The target is the core-binding (CB) domain of the tyrosine recombinase XerC from Haemophilus influenzae.

Target sequence: MLTALNRYWDYLRIERQMSPHTITNYQHQLDATIKILAQQDIHAWTQVTPSVVRFILAESKKQGLKEKSLALRLSALRRFLSFLV

Starting minibinder sequence: SLAELRNMKEIHEVFAEEEPSPVPKYFAKFLEAIIARIEAEGLTAGDPATQRMLRLAVEFARDLDQAEENPDFDDAIADAMLERSERYKDAVN

The two are predicted to dock like this:
Amino acid sequence: MLTALNRYWDYLRIERQMSPHTITNYQHQLDATIKILAQQDIHAWTQVTPSVVRFILAESKKQGLKEKSLALRLSALRRFLSFLV
Amino acid sequence: SLAELRNMKEIHEVFAEEEPSPVPKYFAKFLEAIIARIEAEGLTAGDPATQRMLRLAVEFARDLDQAEENPDFDDAIADAMLERSERYKDAVN
Repeated sequence: MLTALNRYWDYLRIERQMSPHTITNYQHQLDATIKILAQQDIHAWTQVTPSVVRFILAESKKQGLKEKSLALRLSALRRFLSFLV
Repeated sequence: SLAELRNMKEIHEVFAEEEPSPVPKYFAKFLEAIIARIEAEGLTAGDPATQRMLRLAVEFARDLDQAEENPDFDDAIADAMLERSERYKDAVN
């Protein structure tokens, strides 16, 4: 999981030239997502399915994420998964 | 694999349900078109045509992410981008 994320951080920094602040915000969200995935014994991005995405959303809401933070988490995850294609 | 592409398309359909952005909806539409082409031509993961279409999907994702940064971005713009990208995909055959 971390190897693919490290490639993504380099892509955002080098090719997209995203601000360090934006990258840090994405890192926080995807790190939290990995912890949720580990609760379901998911340790590879290839194990992510539509039902797993729904679980991430539900667990994030249960943990008390506010609407803005939830939107950021969904956007961060979506963009990363698109990158993995 | 085709199964992995279908999984990714369906994942983005979930995002389309949960986000107001048109990005995941139109990315899923592009993946659907790729899947249909691969099936119609009997292509495998190793075929150069398959690899070209996957690169186009990555490029389309980048274009959508960049367009999303514009506050005027909407369904009409995303649809025009999809139409352009489908023509480009056809041109690589």

All structures and binding effects described here are computed predictions, and none has been measured.

Candidate 1 mutates the binder's histidine 12 to phenylalanine and serine 85 to threonine, and is inferior to the starting design by the score. His12, in helix 1, lies against the target's Arg78 and Leu81 and hydrogen-bonds to its Ser82. Phenylalanine reaches all three but cannot form the hydrogen bond, a plausible cost, although the binder's Glu69 gains a salt bridge to target Arg79. Position 85 makes no lasting target contact in either form. The starting design remains the incumbent, the best so far.

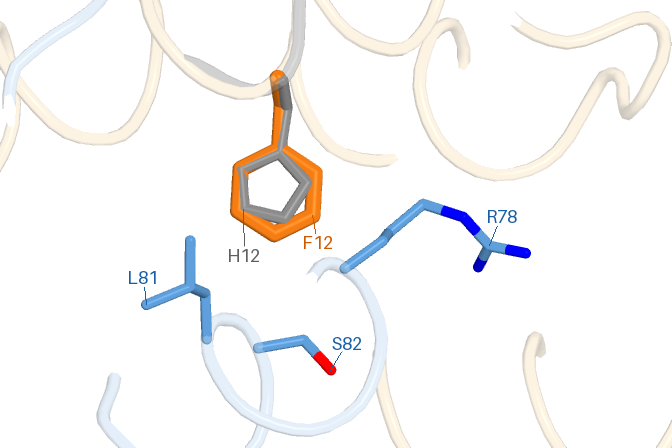
Histidine 12 to phenylalanine beside Arg78, Leu81 and Ser82, with the old side chain gray, the new one orange and target residues blue. These views use one predicted model apiece and draw its polar contacts as dashes; the text goes by what most predictions agree on, which may be fewer bonds.

Candidate 2 changes valine 14 to alanine and glutamate 69 to tyrosine, and underperforms in silico. Val14 covers the target's Pro50, Val53 and Arg54, whereas the smaller alanine reaches only Pro50, and binder Ile11 also loses Val53. In helix 3, Tyr69 gives up a salt bridge with target Arg16 for contact with Met18 and a hydrogen bond to Arg79. Either the thinner packing or the lost charge pair could be responsible.

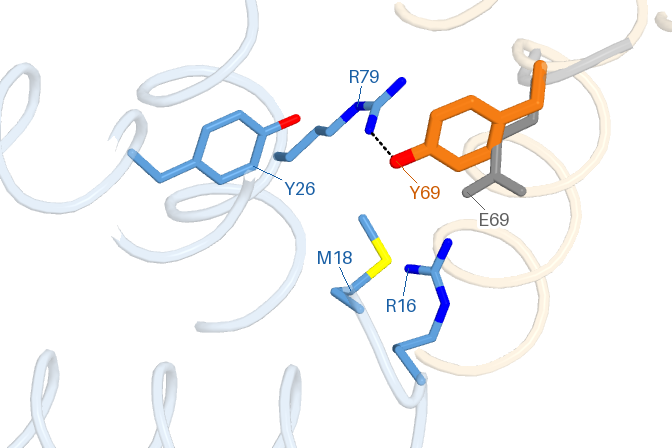
Glutamate 69 to tyrosine, with target Arg16, Met18, Tyr26 and Arg79.

Candidate 3, arginine 62 to tryptophan with aspartate 65 to asparagine, is computed to be favorable. Both sites are in helix 3. Arg62 only grazes the target's Tyr11, Glu15 and Arg16, while tryptophan settles against Arg16 and Met18, adding a broad ring and removing a positive charge near an arginine. Asn65 replaces salt bridges to target Arg78 and Arg79 with a hydrogen bond to Arg78, and still rests against Arg79. The salt bridge to Arg16 passes from the binder's Glu69 to its Glu59. The mutations cannot be credited separately, and both enter the new incumbent.

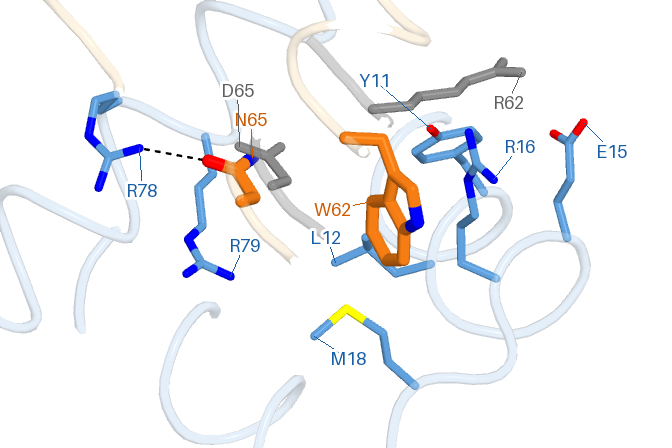
Arginine 62 to tryptophan and aspartate 65 to asparagine, with target residues including Arg16, Met18, Arg78 and Arg79.

Candidate 4 combines leucine 5 to isoleucine, phenylalanine 15 to tyrosine and phenylalanine 27 to tyrosine. It is predicted to be strongly deleterious. Phe15, in helix 1, nestles among the target's Val53, Leu74, Leu77, Arg78 and Leu81. Tyrosine hydrogen-bonds to the backbone of Leu74 and Arg78 but loses Leu77 and Leu81, suggesting that a hydroxyl fits this largely nonpolar pocket poorly. Ile5 and Tyr27 both lose touch with target Val85, so the blame may be shared.

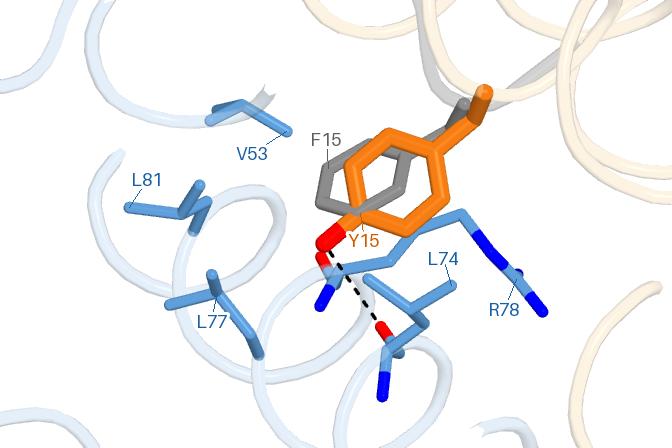
Phenylalanine 15 to tyrosine among target Val53, Leu74, Leu77, Arg78 and Leu81.

Candidate 5 takes glutamate 10 to arginine, glutamate 18 to aspartate and phenylalanine 27 to tyrosine, and is inferior by the score. Position 10 still only skims target Pro50, and position 18 still meets target Leu57. The clearer change is in helix 2, where Tyr27 gains a hydrogen bond to the backbone of target Ser82 but leaves Val85, as does the binder's Met8. The polar bond may not repay the lost nonpolar contact.

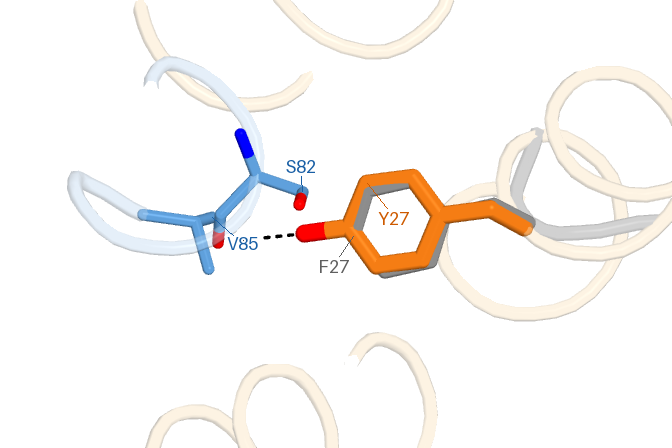
Phenylalanine 27 to tyrosine, with target Ser82 and Val85.

Candidate 6 mutates glutamate 59 to tryptophan and underperforms by a wide margin in silico. The salt bridge from helix 3 to target Arg16 disappears, the tryptophan finds no stable partner on the target, and binder Trp62 loses target Met18. Since this is the only mutation, the glutamate appears important for holding this part of the helix in place.

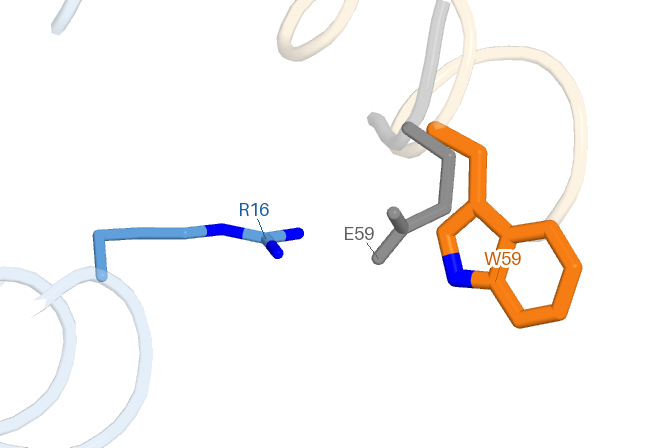
Glutamate 59 to tryptophan, with target Arg16.

Candidate 7 pairs methionine 8 to valine with proline 24 to glutamate, and is computed to be highly unfavorable. In the incumbent, Met8 reaches the target's Leu81 and Val85, and Pro24 in helix 2 rests against its Arg78. The mutant cannot be placed reliably on the target, so its contacts are unknown. Shortening the methionine or removing the rigid proline could each disturb the fit.

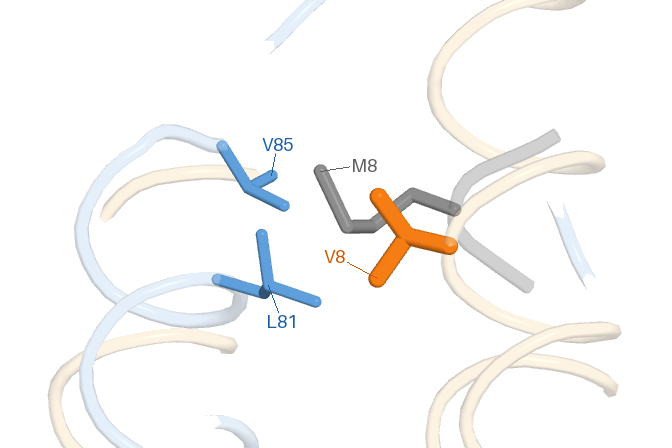
Methionine 8 to valine, with target Leu81 and Val85.

Candidate 8 changes asparagine 7 to tyrosine, histidine 12 to glutamate and glutamate 69 to tyrosine, and is far inferior by the score. The original residues supply hydrogen bonds to the target's Val48 backbone and Ser82, and a salt bridge that now runs to its Arg79. Replacing these polar anchors together may be too much, but the modelled complex is too uncertain to show what happens.

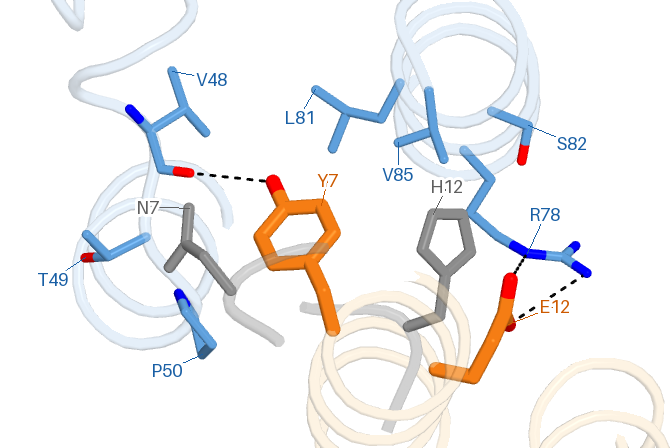
Asparagine 7 to tyrosine and histidine 12 to glutamate, with target residues including Val48, Arg78, Leu81 and Ser82.

Candidate 9, phenylalanine 27 to methionine, is predicted to be strongly deleterious. The ring covers the target's Ser82 and Val85, whereas methionine merely brushes Ser82. Binder His12 also comes away from target Arg78 and Leu81. Hydrophobicity alone seems insufficient here, and the flat, rigid ring may help to seat nearby side chains.

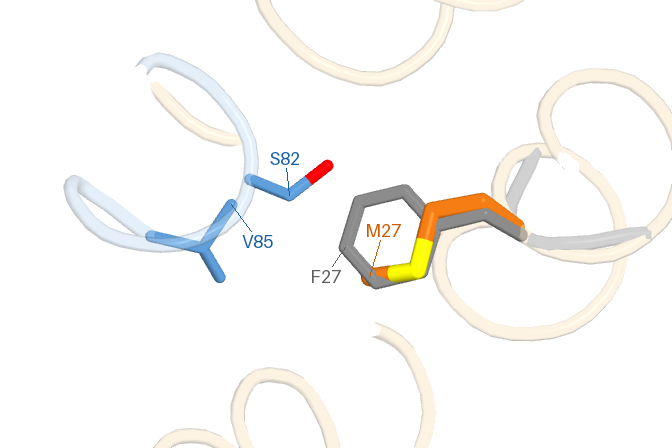
Phenylalanine 27 to methionine, with target Ser82 and Val85.

Candidate 10 carries asparagine 7 to aspartate, phenylalanine 15 to leucine and phenylalanine 27 to valine, and underperforms in silico. Asp7 touches target Pro50 but drops the hydrogen bond to Val48. Leu15 retains only the target's Leu74 and Arg78, and Val27 has no consistent contact. Binder Glu18 gains contacts with target Lys61 and Leu74, but these apparently do not offset the combined losses.

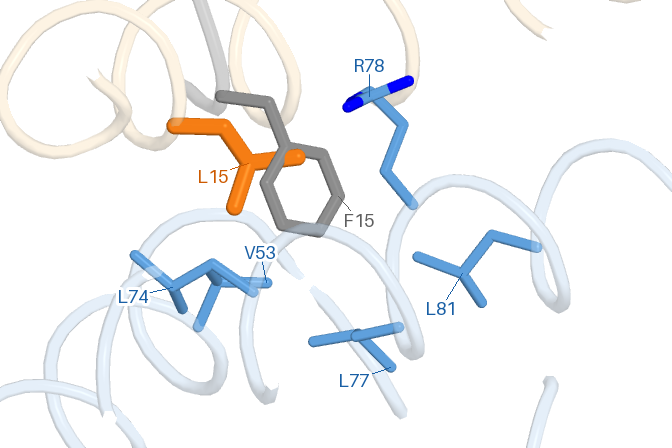
Phenylalanine 15 to leucine among target Val53, Leu74, Leu77, Arg78 and Leu81.

Candidate 11 mutates leucine 5 to glutamate and is computed to be highly unfavorable, with no dependable binding arrangement. Leu5 only grazes target Val85, so its contacts do not explain so large an effect. It may help hold helix 1 against the rest of the binder, a role that would suit a charged side chain poorly.

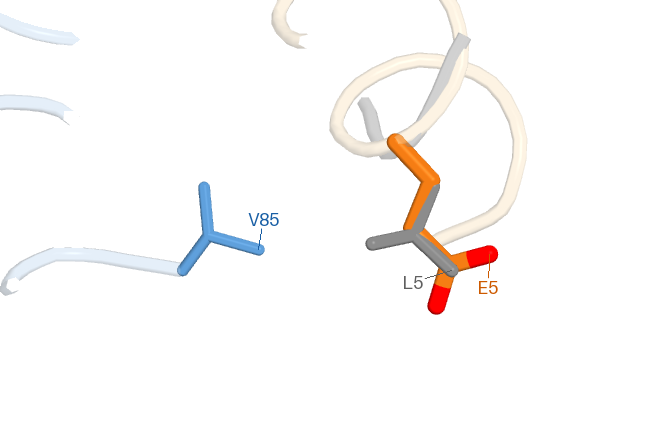
Leucine 5 to glutamate, with target Val85.

Candidate 12 joins valine 58 to alanine with glutamate 69 to tyrosine, and is far inferior by the score. Ala58, in helix 3, no longer reaches target Phe83. Tyr69 exchanges the salt bridge to target Arg79 for glancing contact with Met18, Tyr26 and Arg79, though binder Asn65 gains a backbone hydrogen bond with Arg79. Tyr69 has now featured in several unfavorable candidates, but never alone.

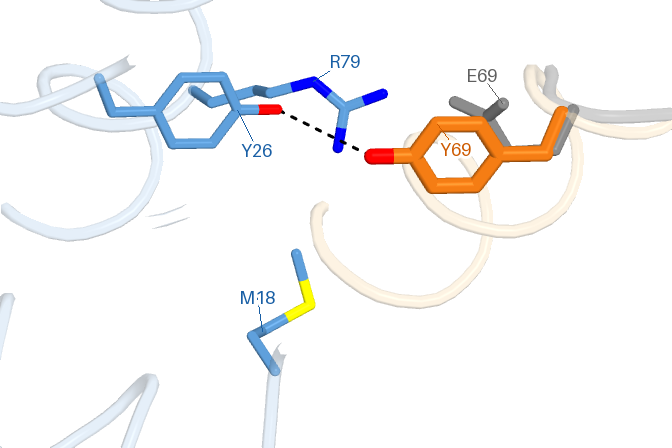
Glutamate 69 to tyrosine, with target Met18, Tyr26 and Arg79.

Candidate 13 changes alanine 57 to tyrosine and is predicted to be strongly deleterious. The tyrosine, in helix 3, makes real contact with target Val85, which alanine hardly reaches, and a few contacts appear elsewhere. However, binder His12 loses target Leu81 and its hydrogen bond to Ser82, and binder Glu19 packs less against target Arg78. The bulky ring probably displaces a well-fitted part of the interface.

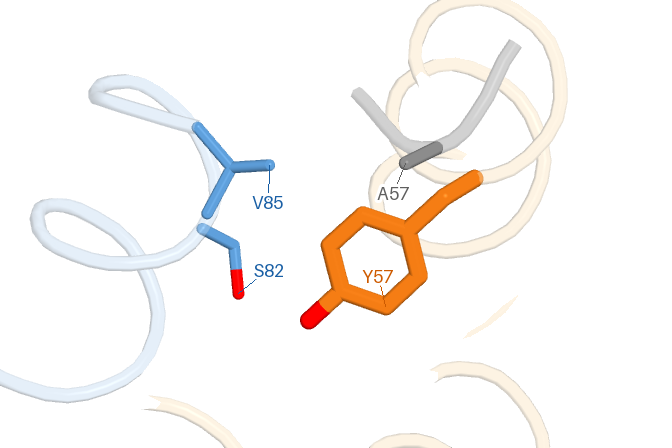
Alanine 57 to tyrosine, with target Ser82 and Val85.

Candidate 14, glutamate 19 to lysine with glutamate 59 to methionine, underperforms badly in silico. Glu19, in the loop after helix 1, lies against the target's Leu74 and Arg78 and forms a salt bridge with the latter. Lysine, plausibly repelled by that arginine, only skims target Ala71 and Ser75. Met59 loses the salt bridge to target Arg16, as tryptophan does, so both mutations remove an acidic partner of a target arginine.

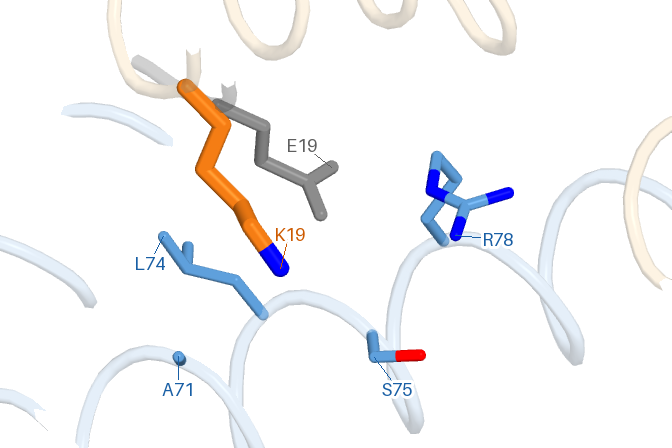
Glutamate 19 to lysine, with target Ala71, Leu74, Ser75 and Arg78.

Candidate 15 mutates glutamate 86 to leucine and is superior by the score. Neither side chain at this helix 4 position makes lasting contact with the target, so the interface contacts offer no explanation. Leucine may stabilize the binder's own fold, though that is conjecture. Leu86 joins the incumbent.

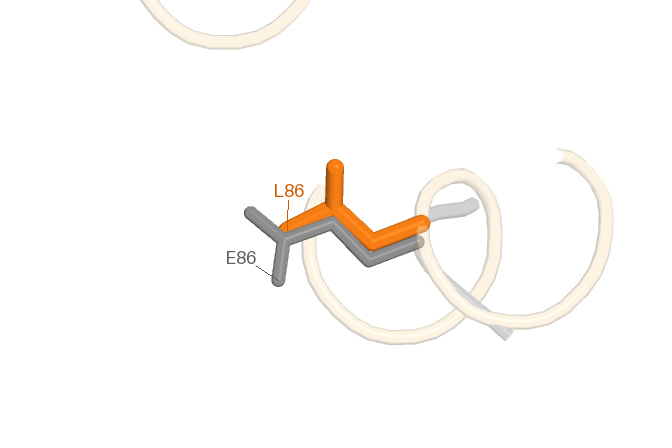
Glutamate 86 to leucine, with no target residue close enough to draw.

Candidate 16 combines glutamate 18 to leucine, alanine 45 to serine and leucine 54 to lysine, and is predicted to be beneficial. Leu18, at the end of helix 1, keeps target Leu57 and adds Leu74, a natural match for two nonpolar neighbors. Lys54 in helix 3 rests against target Val85, presumably through its hydrocarbon stem, where leucine made only slight contact. Position 45, in a loop, stays off the interface. No mutation is isolated, and all three pass into the incumbent.

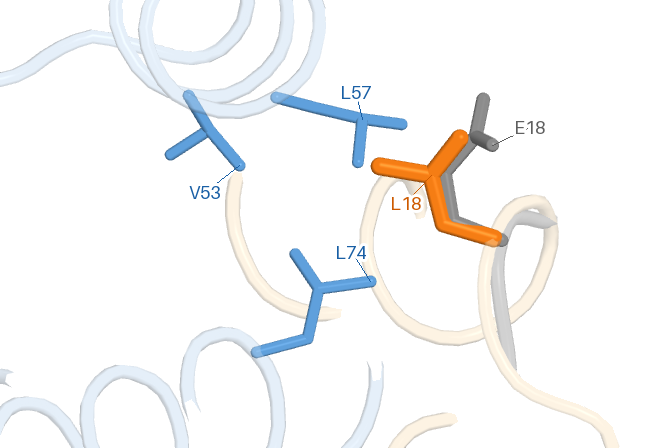
Glutamate 18 to leucine, with target Val53, Leu57 and Leu74.

Candidate 17 takes glutamate 19 to arginine, alanine 57 to glycine and alanine 61 to isoleucine, and is computed to be highly unfavorable. Arg19 touches the target's Ala71 and Leu74 but abandons Arg78. Gly57 loses a faint contact with target Val85 and may loosen helix 3. Ile61 gains target Ser82, yet binder Val58 loses target Phe83 and binder Glu68 its salt bridge to target Arg79. Both charge reversal and a shifted helix could contribute.

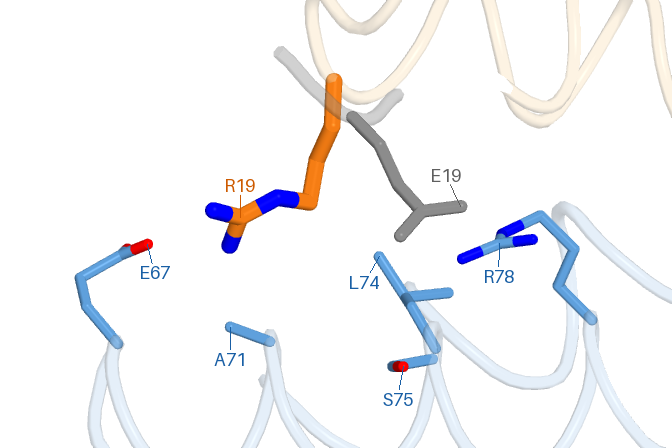
Glutamate 19 to arginine, with target Glu67, Ala71, Leu74, Ser75 and Arg78.

Candidate 18 changes isoleucine 11 to asparagine and glutamate 68 to isoleucine, and is inferior by the score. Ile11 spans the target's Val48, Thr49, Pro50 and Val53. Asparagine hydrogen-bonds to the Val48 backbone but packs against only Thr49 and Val53. Ile68, in helix 3, forfeits salt bridges to target Arg78 and Arg79. Each new side chain seems mismatched, one polar on a mostly nonpolar patch and the other nonpolar beside charges.

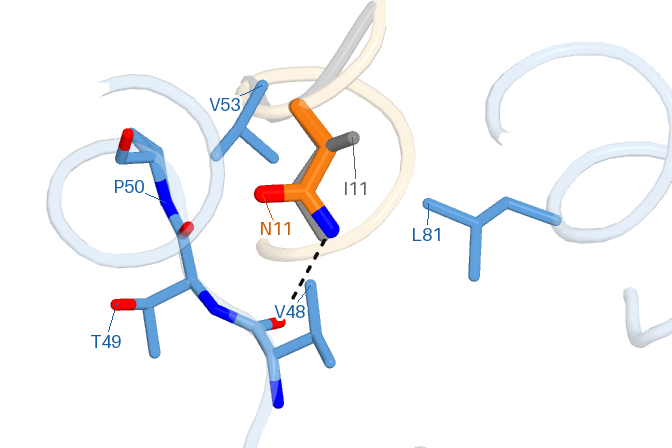
Isoleucine 11 to asparagine, with target Val48, Thr49, Pro50, Val53 and Leu81.

Candidate 19 carries histidine 12 to leucine, glutamate 19 to isoleucine and glutamate 68 to glutamine, and underperforms by a wide margin in silico. Leu12 loses the hydrogen bond to target Ser82, Ile19 keeps only target Leu74, and neutral Gln68 just brushes target Arg78 and Arg79. All three loosen their hold on Arg78, a likely source of the decline. The binder's Phe15 and Leu18 also lose the target's Leu81 and Leu74, respectively.

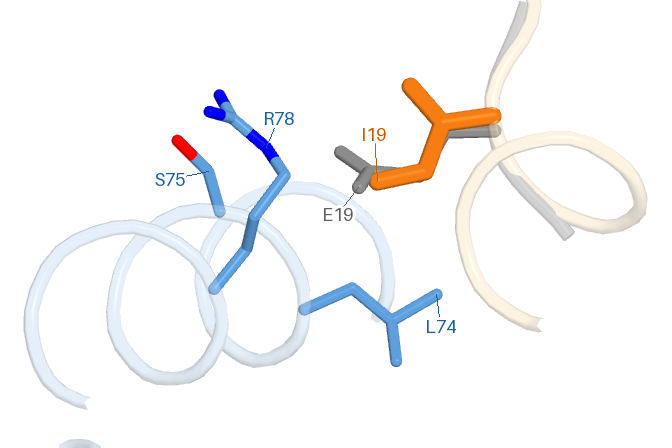
Glutamate 19 to isoleucine, with target Leu74, Ser75 and Arg78.

The best design overall is candidate 16, which is far superior to the start by the score and has a confidently predicted interface. It carries Leu18, Ser45, Lys54, Trp62, Asn65 and Leu86.

Final sequence: SLAELRNMKEIHEVFAELEPSPVPKYFAKFLEAIIARIEAEGLTSGDPATQRMKRLAVEFAWDLNQAEENPDFDDAIADAMLERSLRYKDAVN

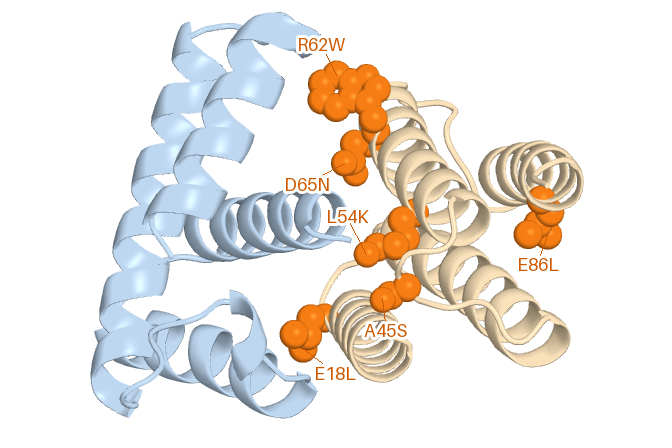
The final complex, with the target pale blue, the binder pale orange and side chains that differ from the start as orange spheres.

The predictions favor a binder that covers this target's nonpolar surface closely while pairing with its arginines. In binder helix 1, Phe15 fills the pocket around target Val53, Leu74, Leu77 and Leu81, flanked by aliphatic Met8, Ile11, Val14 and Leu18. Binder Asn7 and His12 supply hydrogen bonds to the target's Val48 backbone and Ser82. Binder Phe27 covers target Ser82 and Val85, Val58 meets the target's Phe83, and Trp62 lies against its Arg16 and Met18. Acids are favored at binder position 19 for target Arg78, 59 for Arg16, 68 for Arg78 and Arg79, and 69 for Arg79, while neutral asparagine is accommodated at 65.

The clearest things to avoid in the binder, each unfavorable as a single mutation, are glutamate at 5, methionine at 27, tyrosine at 57 and tryptophan at 59. Combined mutations also argue against replacing Glu19 or His12, shrinking the nonpolar side chains of helix 1, or adding a hydroxyl to Phe15 or Phe27. In these models, a new contact is seldom worth disturbing an established one.